User: The target is UDP-N-acetylmuramoylalanine--D-glutamate ligase from Paenibacillus, possibly a single domain of it.

Target sequence: MTIYIEFCTSNSYFGTDQALQKLEGQYDCQVIEYGCLTSCGQCYLMPFAYVDGDWVEAPTAEELYDKICRRLEALAEGREPED

Starting nanobody sequence: QVQLQESGGGLVAAGGSLRLSCAASGNVDSIKDMGWYRQAPGKERELVASILSSGVTRYADSVKGRFTISRDNAKNTVYLAMASLKPEDTAVYYCAASTKIILARRLSRLSAWDYWGQGTQVTVSS

This is the structural model for those sequences.
């Protein structure tokens, strides 16, 4: 059904919120912000999100955005996501 | 903001062929994916074929091998070439467009599409 992209509020420290909000304008998906997706400060370690339930991470929010776009393009074409 | 106009429908004998066209106008640069739906009397509107901005095409099982979707980006027009037509193909055919890239599992959902044409009737006589 609906494709969710989920990130936590604290990860916005890396600019994750700005980077991921653009996805809803480009892809038929919903970007959802949670107060807490993990425990114990993982939200401060690096940019990350769950894409359709799969954890995706990157060294920067910009690289995270690019990885997520590649995953969504694969899903649009019915292909398996690549790393 | 985007208008879609279908053409090419009509009456055709079983086994015959038709080619539908859907011309887009307005803010055409915003269009990503396009597709064709059909609705037979008393039935729900169903996906017939889609063509993604990437060029990837998909077809309903009932039309595979008989229908071909194609797209001319220079003319902002999508086509549906229909061959070996059957009475079961009788329906109003609708063009649809989306401003977002639609993920494969969402292509059959009417809510995934932002714009619709008014439809063109295809009637296949036995």
């Amino acid at each position: 059904m609906t494709i969710y992209i989920e990130f936590c509020t604290s990860n916005s420290y890396f600019g994750t919120d700005q980077a991921l909000q653009k996805l809803e304008g480009q892809y038929d998906c919903q970007v959802i912000e949670y107060g807490c997706l993990t425990s114990c400060g993982q939200c401060y370690l690096m940019p990350f999100a769950y894409v359709d339930g799969d954890w995706v991470e990157a060294p920067t929010a910009e690289e995270l955005y690019d990885k997520i776009c590649r995953r969504l393009e694969a899903l649009a074409e019915g292909r398996e996501p690549e790393d | 903001q985007v208008q879609l106009q279908e053409s090419g429908g009509g009456l055709v004998a079983a086994g015959g062929s038709l080619r539908l066209s859907c011309a887009a106008s307005g803010n055409v640069d915003s269009i990503k994916d396009m597709g064709w739906y059909r609705q037979a009397p008393g039935k729900e509107r169903e996906l017939v074929a889609s063509i993604l901005s990437s060029g990837v095409t998909r077809y309903a099982d009932s039309v595979k091998g008989r229908f071909t979707i194609s797209r001319d980006n220079a003319k902002n027009t999508v086509y549906l070439a229909m061959a070996s037509l059957k009475p079961e193909d009788t329906a109003v055919y609708y063009c649809a467009a989306s401003t977002k890239i639609i993920l494969a599992r969402r292509l059959s959902r009417l809510s995934a599409w932002d714009y619709w044409g008014q439809g063109t009737q295809v009637t296949v006589s036995s």

All structures and binding effects discussed here are predictions, and none has been measured.

In the first round, with residues numbered sequentially along each chain, the binder gets methionine in place of Leu52 in CDR2 and asparagine in place of Ala104 in CDR3. What happens?

Reply: Predicted binding is about the same, so the starting design remains the parent. Leu52 packs against the target's Ala76 and Glu77, while methionine keeps only Ala76. Asn104 retains the backbone hydrogen bond to the target's Leu75 and also touches Gly78. Gains and losses may cancel.

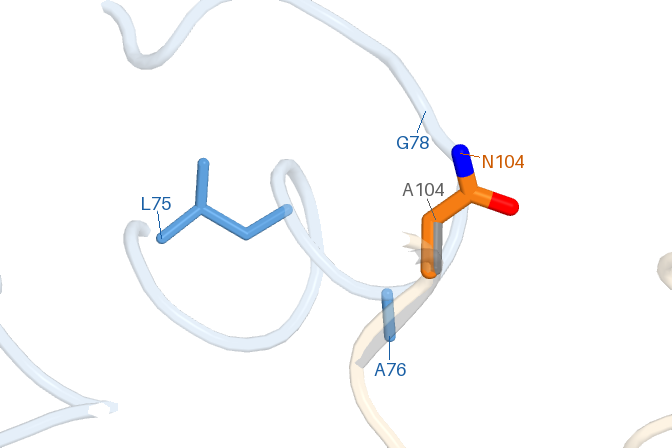
Asparagine in place of Ala104 near Leu75, Ala76 and Gly78, with the old side chain gray, the new one orange and target residues blue. Throughout, dashed lines are the polar contacts of just the one model drawn; some don't hold up in repeat predictions, and the text doesn't count them.

User: What about valine in place of both Ile101 and Leu103, in CDR3?

Reply: The pair is predicted to leave binding essentially unchanged and is not kept. Like isoleucine, Val101 forms backbone hydrogen bonds with the target's Gln26 and Asp28 and rests against Tyr27. Leu103 sits in a hydrophobic patch of target residues Ile3, Leu72, Leu75 and Ala76; the shorter valine reaches only Ile3 and Leu75.

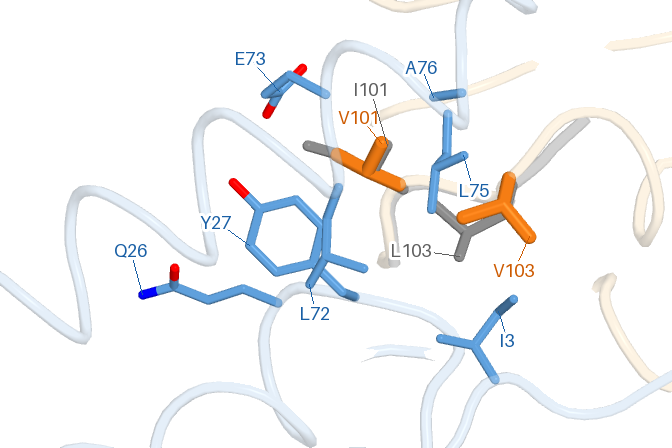
Valine in place of Ile101 and Leu103, with target residues Ile3, Tyr27, Leu72 and Leu75.

User: And histidine in place of Arg58, with lysine in place of Thr99?

Reply: This design is predicted to bind better and becomes the parent. Arg58 hydrogen-bonds to the target backbone at Glu77, whereas histidine bonds at Ala76. Position 99 only grazes the target's Gly25, before and after. These small shifts don't explain the gain, and neither substitution can be credited alone.

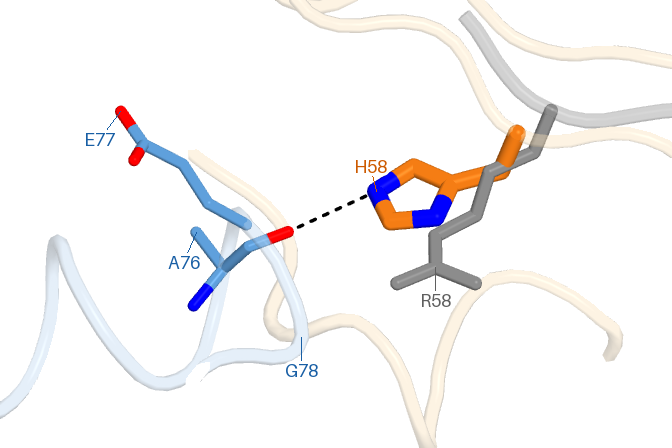
Histidine in place of Arg58, beside the target's Ala76, Glu77 and Gly78.

User: How does glutamine in place of Leu103 fare?

Reply: It is predicted to impair binding severely, so the parent stands. Glutamine still touches the target's Ile3 and Leu72 and adds a hydrogen bond to the Ala76 backbone, but stops packing against Leu75 and Ala76. That bond probably cannot repay the cost of putting a polar amide among hydrophobic side chains.

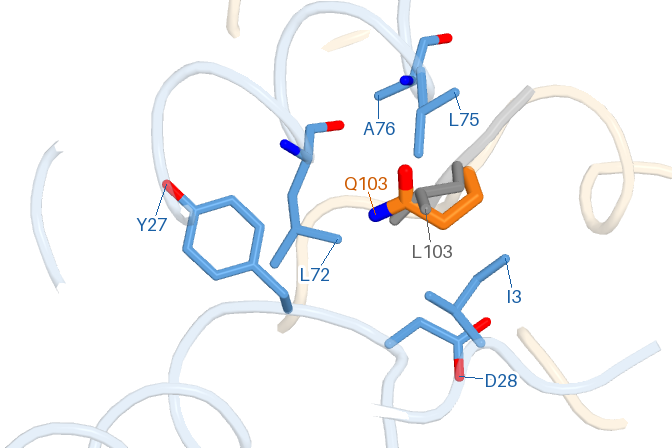
Glutamine in place of Leu103, among the target's Ile3, Leu72, Leu75 and Ala76.

User: What does tyrosine in place of Leu52 do?

Reply: The variant is predicted to bind far worse and is discarded. Leucine lies against the target's Ala76 and Glu77, but tyrosine yields no reliable bound model. Since flexible methionine was tolerated alongside another substitution, the rigid ring may simply not fit.

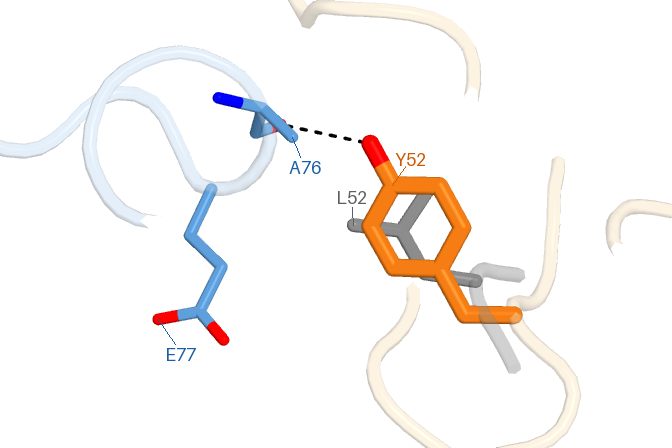
Tyrosine in place of Leu52, near the target's Ala76 and Glu77.

User: Suppose the binder has valine in place of Leu52 and threonine in place of Leu103?

Reply: Together they are predicted to destabilize the complex greatly, and both leucines stay. The binder cannot be placed with confidence. Valine may fall short of the target's Ala76 and Glu77, or threonine's hydroxyl may disturb the hydrophobic patch, which accepted the similarly shaped valine.

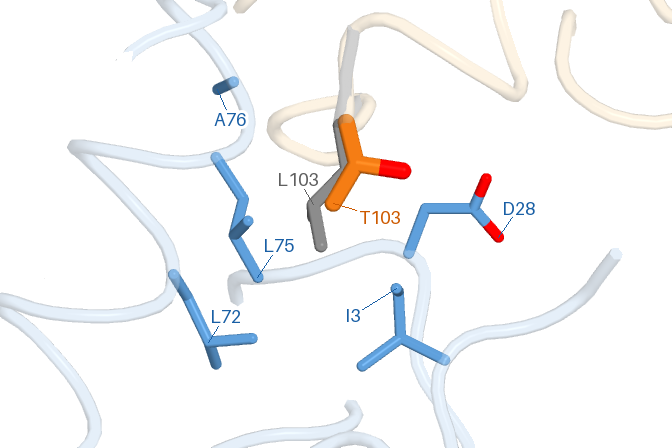
Threonine in place of Leu103, with the target's Ile3, Leu72, Leu75 and Ala76.

User: What about asparagine in place of Ile101 and lysine in place of Ala104?

Reply: This pair is predicted to bind much worse and is dropped. In the parent, both positions pair their backbones with the target's, and Ile101 also packs against the target's Tyr27. Losing that nonpolar contact could matter, but with no trustworthy bound structure the cause remains open.

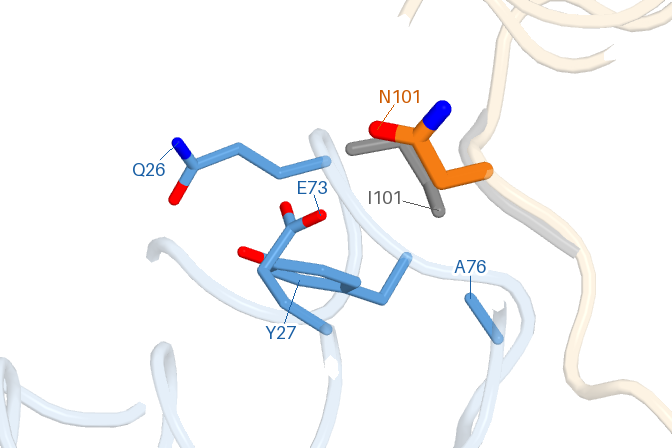
Asparagine in place of Ile101, laid onto the parent's pose near the target's Gln26 and Tyr27.

User: And phenylalanine in place of Leu103, with valine in place of Ala112?

Reply: These substitutions are predicted to improve binding, making a new parent. Phenylalanine keeps leucine's target contacts and extends to Tyr27, Asp28 and Cys29, while position 112 still just brushes Asp28. The binder's His58 loses its hydrogen bond, and the backbone bond from Ala104 shifts from the target's Leu75 to Ala76. Fuller packing by the ring is a plausible explanation, though Val112 may contribute.

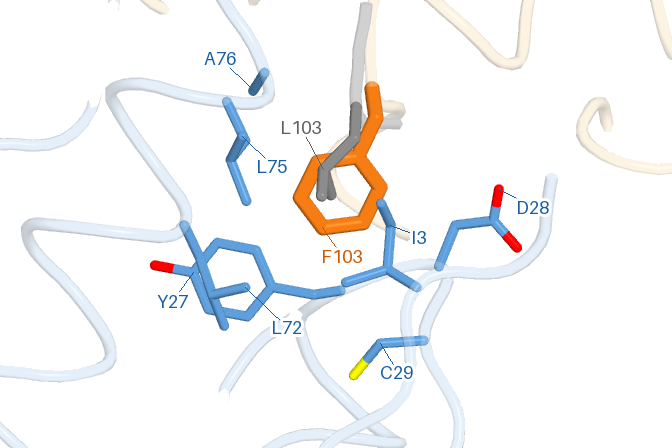
Phenylalanine in place of Leu103, with the target's Ile3, Tyr27, Asp28, Cys29, Leu72, Leu75 and Ala76.

User: What follows from aspartate in place of Phe103 and arginine in place of Ala104?

Reply: The complex is predicted to be strongly destabilized, so neither is kept. Aspartate forms a backbone hydrogen bond to the target's Asp28 but loses most of the ring's packing. Arg104 touches the target's Ala76 and Gly78 without alanine's backbone bond, and the binder's Arg105 lets go of Thr2 and Ile3 on the target.

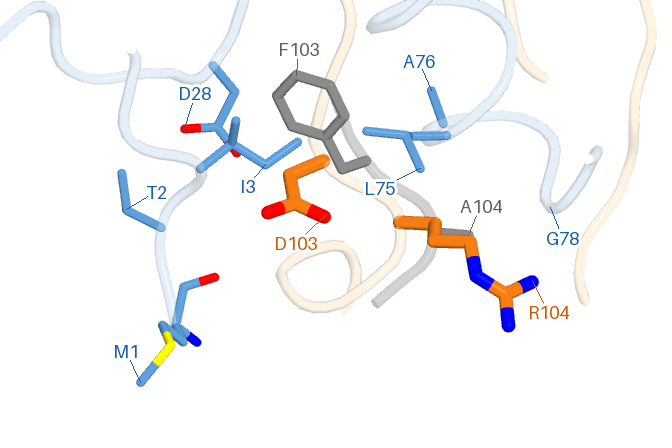
Aspartate in place of Phe103 and arginine in place of Ala104, near the target's Ile3, Asp28, Ala76 and Gly78.

User: How about leucine in place of Val56 and lysine in place of Arg106?

Reply: Though conservative, the pair is predicted to impair binding greatly and is set aside. No convincing bound arrangement emerges. In the parent, Val56 packs against the target's Glu77, and Arg106 touches Met1, hydrogen-bonds to Thr2 and forms a salt bridge with Asp28. Lysine may not reproduce that network, or leucine may fit poorly.

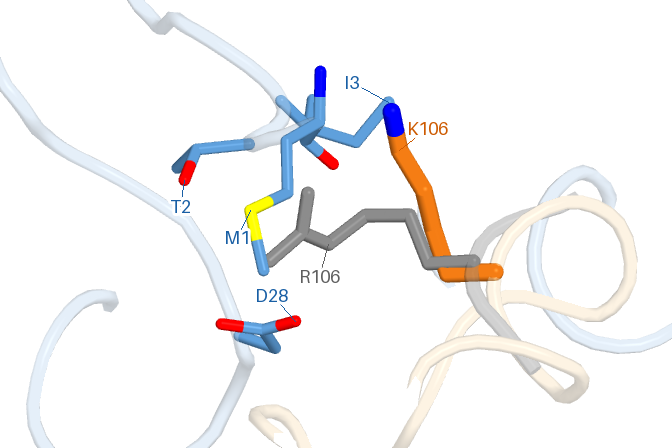
Lysine in place of Arg106, beside the target's Met1, Thr2 and Asp28.

User: What does aspartate in place of Phe103 do by itself?

Reply: It is predicted to bind far worse, with no dependable pose, and the parent stays. This substitution therefore needs no help from Arg104 to do harm. A carboxylate is probably costly to bury in the hydrophobic patch, especially beside the target's like-charged Asp28.

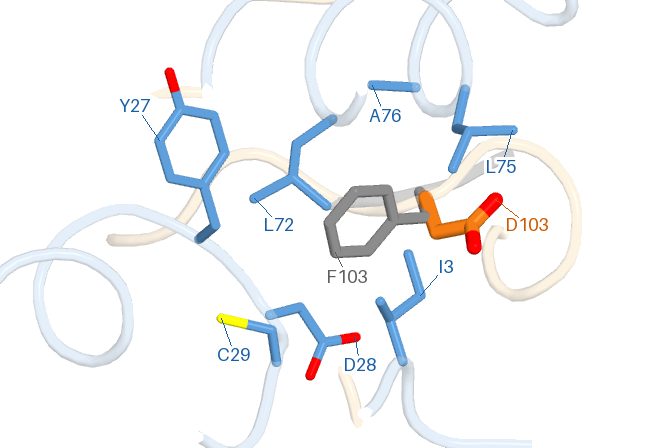
Aspartate in place of Phe103, among the target's Ile3, Asp28, Leu72 and Leu75.

User: And valine in place of Ile101 alone?

Reply: Predicted binding hardly moves, and isoleucine is retained. The backbone bonds to the target's Gln26 and Asp28 persist, as does packing against Tyr27. Isoleucine's extra carbon appears dispensable.

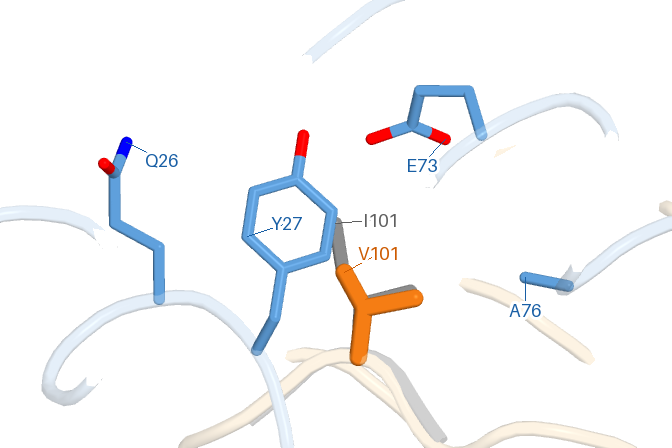
Valine in place of Ile101, next to the target's Gln26 and Tyr27.

User: What about lysine in place of Arg105 and glutamate in place of Arg106?

Reply: These are predicted to destabilize the complex considerably, so both arginines remain. Lys105 keeps the salt bridge to the target's Asp52 but loses the hydrogen bonds to the Met1 and Thr2 backbone. Glu106 turns a salt bridge with the target's Asp28 into a likely repulsion. The binder's Arg109 pairs with Asp28 instead, apparently without compensating.

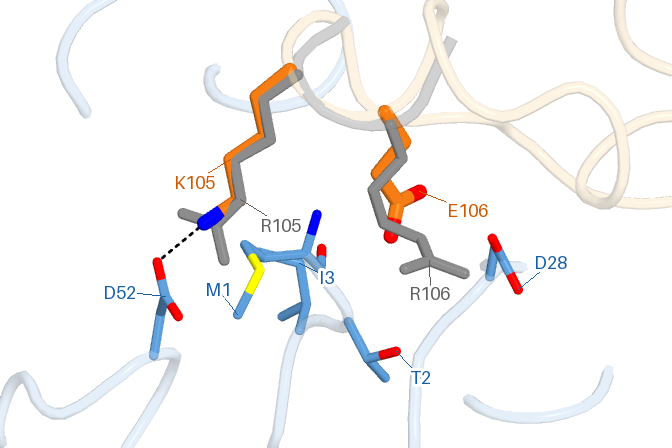
Lysine in place of Arg105 and glutamate in place of Arg106, with the target's Met1, Thr2, Asp28 and Asp52.

User: How do isoleucine in place of Phe103 and leucine in place of Ala104 compare?

Reply: The variant is predicted to bind about as well as the parent, which stays. Isoleucine covers the target's Ile3, Leu72, Leu75 and Ala76 but misses Tyr27, Asp28 and Cys29. At 104, the backbone bond returns from the target's Ala76 to Leu75. An aromatic ring thus seems optional, at least alongside Leu104.

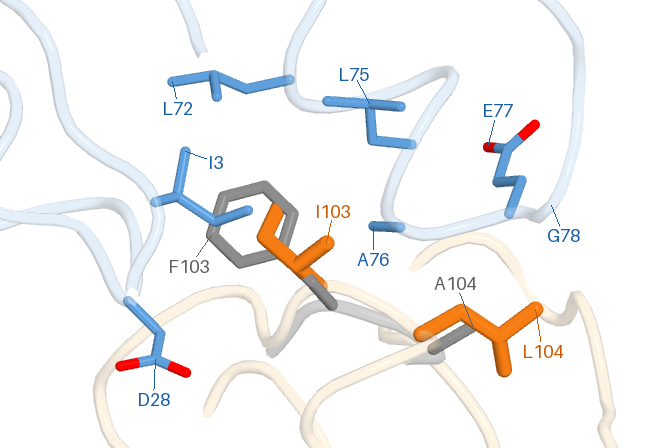
Isoleucine in place of Phe103 and leucine in place of Ala104, near the target's Ile3, Leu72, Leu75 and Ala76.

User: And threonine in place of Val56, with leucine in place of Val112?

Reply: The combination is predicted to bind much worse and is not adopted. Thr56 still packs against the target's Glu77, Leu112 makes fuller contact with Asp28, and the binder's Leu52 slips off Glu77. Such modest changes don't account for so large a drop.

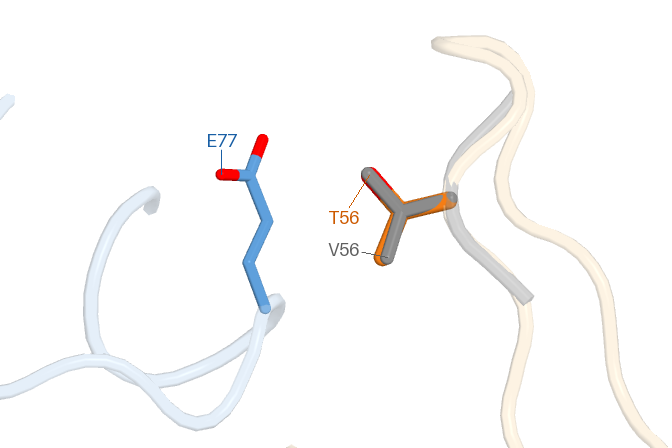
Threonine in place of Val56, beside the target's Glu77.

User: What happens with arginine in place of Lys100 and tryptophan in place of Arg105?

Reply: They are predicted to impair binding sharply, leaving the parent in place. Arg100 packs along the target's Gly25 to Tyr27 but lacks lysine's hydrogen bond to the Glu24 backbone. Trp105 holds the target's Met1 and Ile3, yet loses the Thr2 bond and, being uncharged, the Asp52 salt bridge. Either position could be responsible.

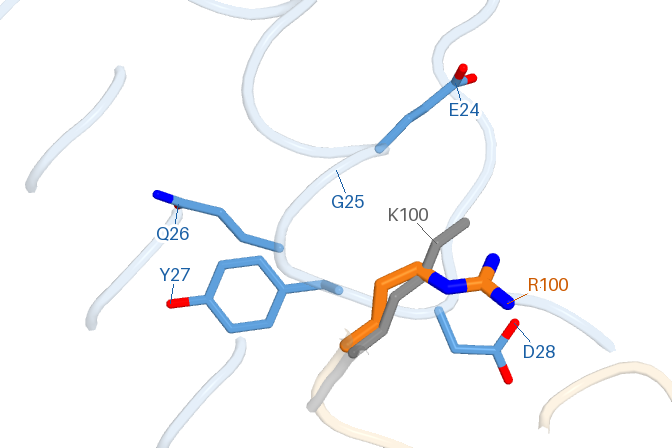
Arginine in place of Lys100, along the target's Glu24 to Asp28.

User: What about histidine in place of Ser53, in CDR2?

Reply: This single substitution is predicted to stabilize the complex, and the variant becomes the parent. Serine has no consistent target contact, whereas histidine hydrogen-bonds to Glu73. The binder's Ser54 also gains a bond to the target's Glu77. Histidine's longer reach probably helps anchor CDR2 to this acidic helix.

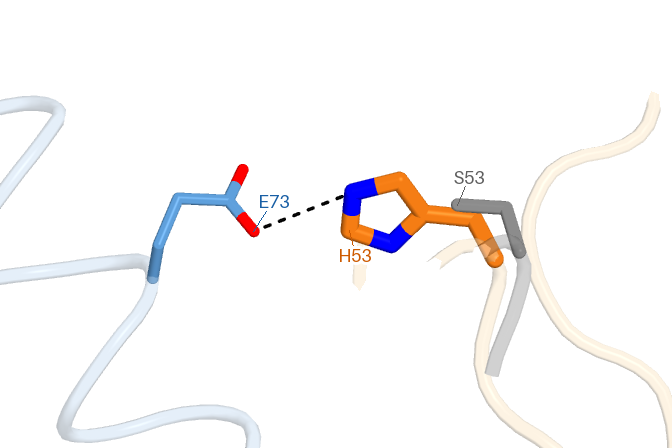
Histidine in place of Ser53, near the target's Glu73.

User: And leucine in place of Phe103, with glutamine in place of Arg105?

Reply: This design is predicted to bind far worse and is passed over. Leucine gives up the target's Tyr27, Asp28 and Cys29. Glutamine keeps only the bond to the target's Met1 backbone, losing Thr2, Ile3 and the Asp52 salt bridge. Because leucine served in earlier parents, glutamine is the likelier cause, though it is not tested alone.

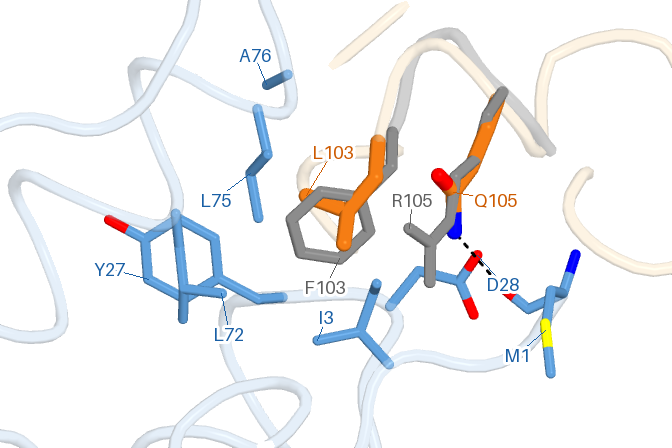
Leucine in place of Phe103 and glutamine in place of Arg105, with the target's Met1, Ile3, Tyr27 and Leu75.

User: How about isoleucine in place of Val56 and tyrosine in place of Phe103?

Reply: Binding is predicted to be greatly impaired, so the parent is unchanged. No credible pose is found. Tyrosine's hydroxyl may be unwelcome in the hydrophobic patch, or isoleucine may pack poorly against the target's Glu77.

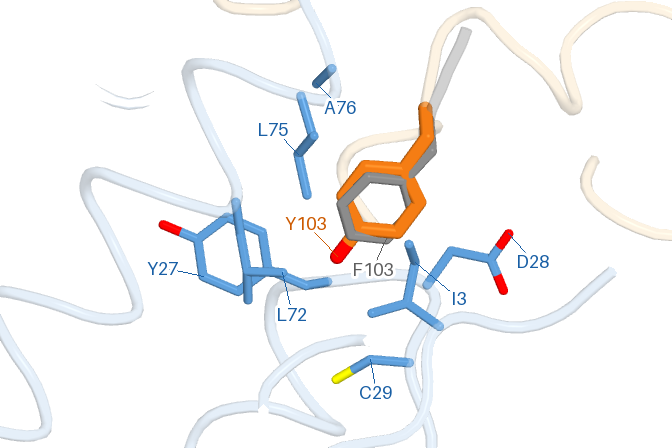
Tyrosine in place of Phe103, among the target's Ile3, Tyr27, Leu72 and Leu75.

User: Which design comes out best, and what does this target want?

Reply: The best carries His53, His58, Lys99, Phe103 and Val112. It is predicted to bind far better than the starting nanobody, with moderate confidence in the modelled interface.

Final sequence: QVQLQESGGGLVAAGGSLRLSCAASGNVDSIKDMGWYRQAPGKERELVASILHSGVTHYADSVKGRFTISRDNAKNTVYLAMASLKPEDTAVYYCAASKKIIFARRLSRLSVWDYWGQGTQVTVSS

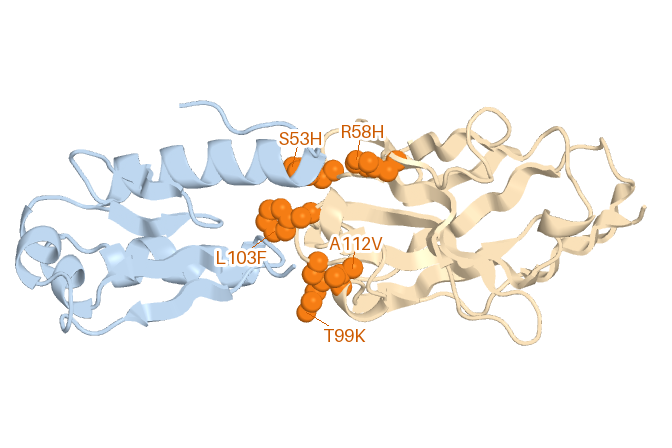
The whole final complex, with the target pale blue, the binder pale orange and side chains that differ from the start as orange spheres.

In CDR3, the predictions favor a hydrophobic residue at 103, such as phenylalanine, against the target's Ile3, Leu72, Leu75 and Ala76. Polar or charged residues there are best avoided. Binder positions 101 and 104 supply backbone hydrogen bonds, with isoleucine or valine suiting 101. Arg105 and Arg106 pair with the target's Asp52 and Asp28 and grip the start of its chain, while Lys100 bonds to the Glu24 backbone.

In CDR2, the predictions favor His53 and Ser54 for hydrogen bonds to the target's Glu73 and Glu77, and Leu52 and Val56 for packing against that helix; tyrosine at 52 should be avoided. Every variant replacing Val56, Lys100, Arg105 or Arg106 is predicted to bind far worse. Those substitutions always come in pairs, so keeping each residue is prudent rather than proven necessary.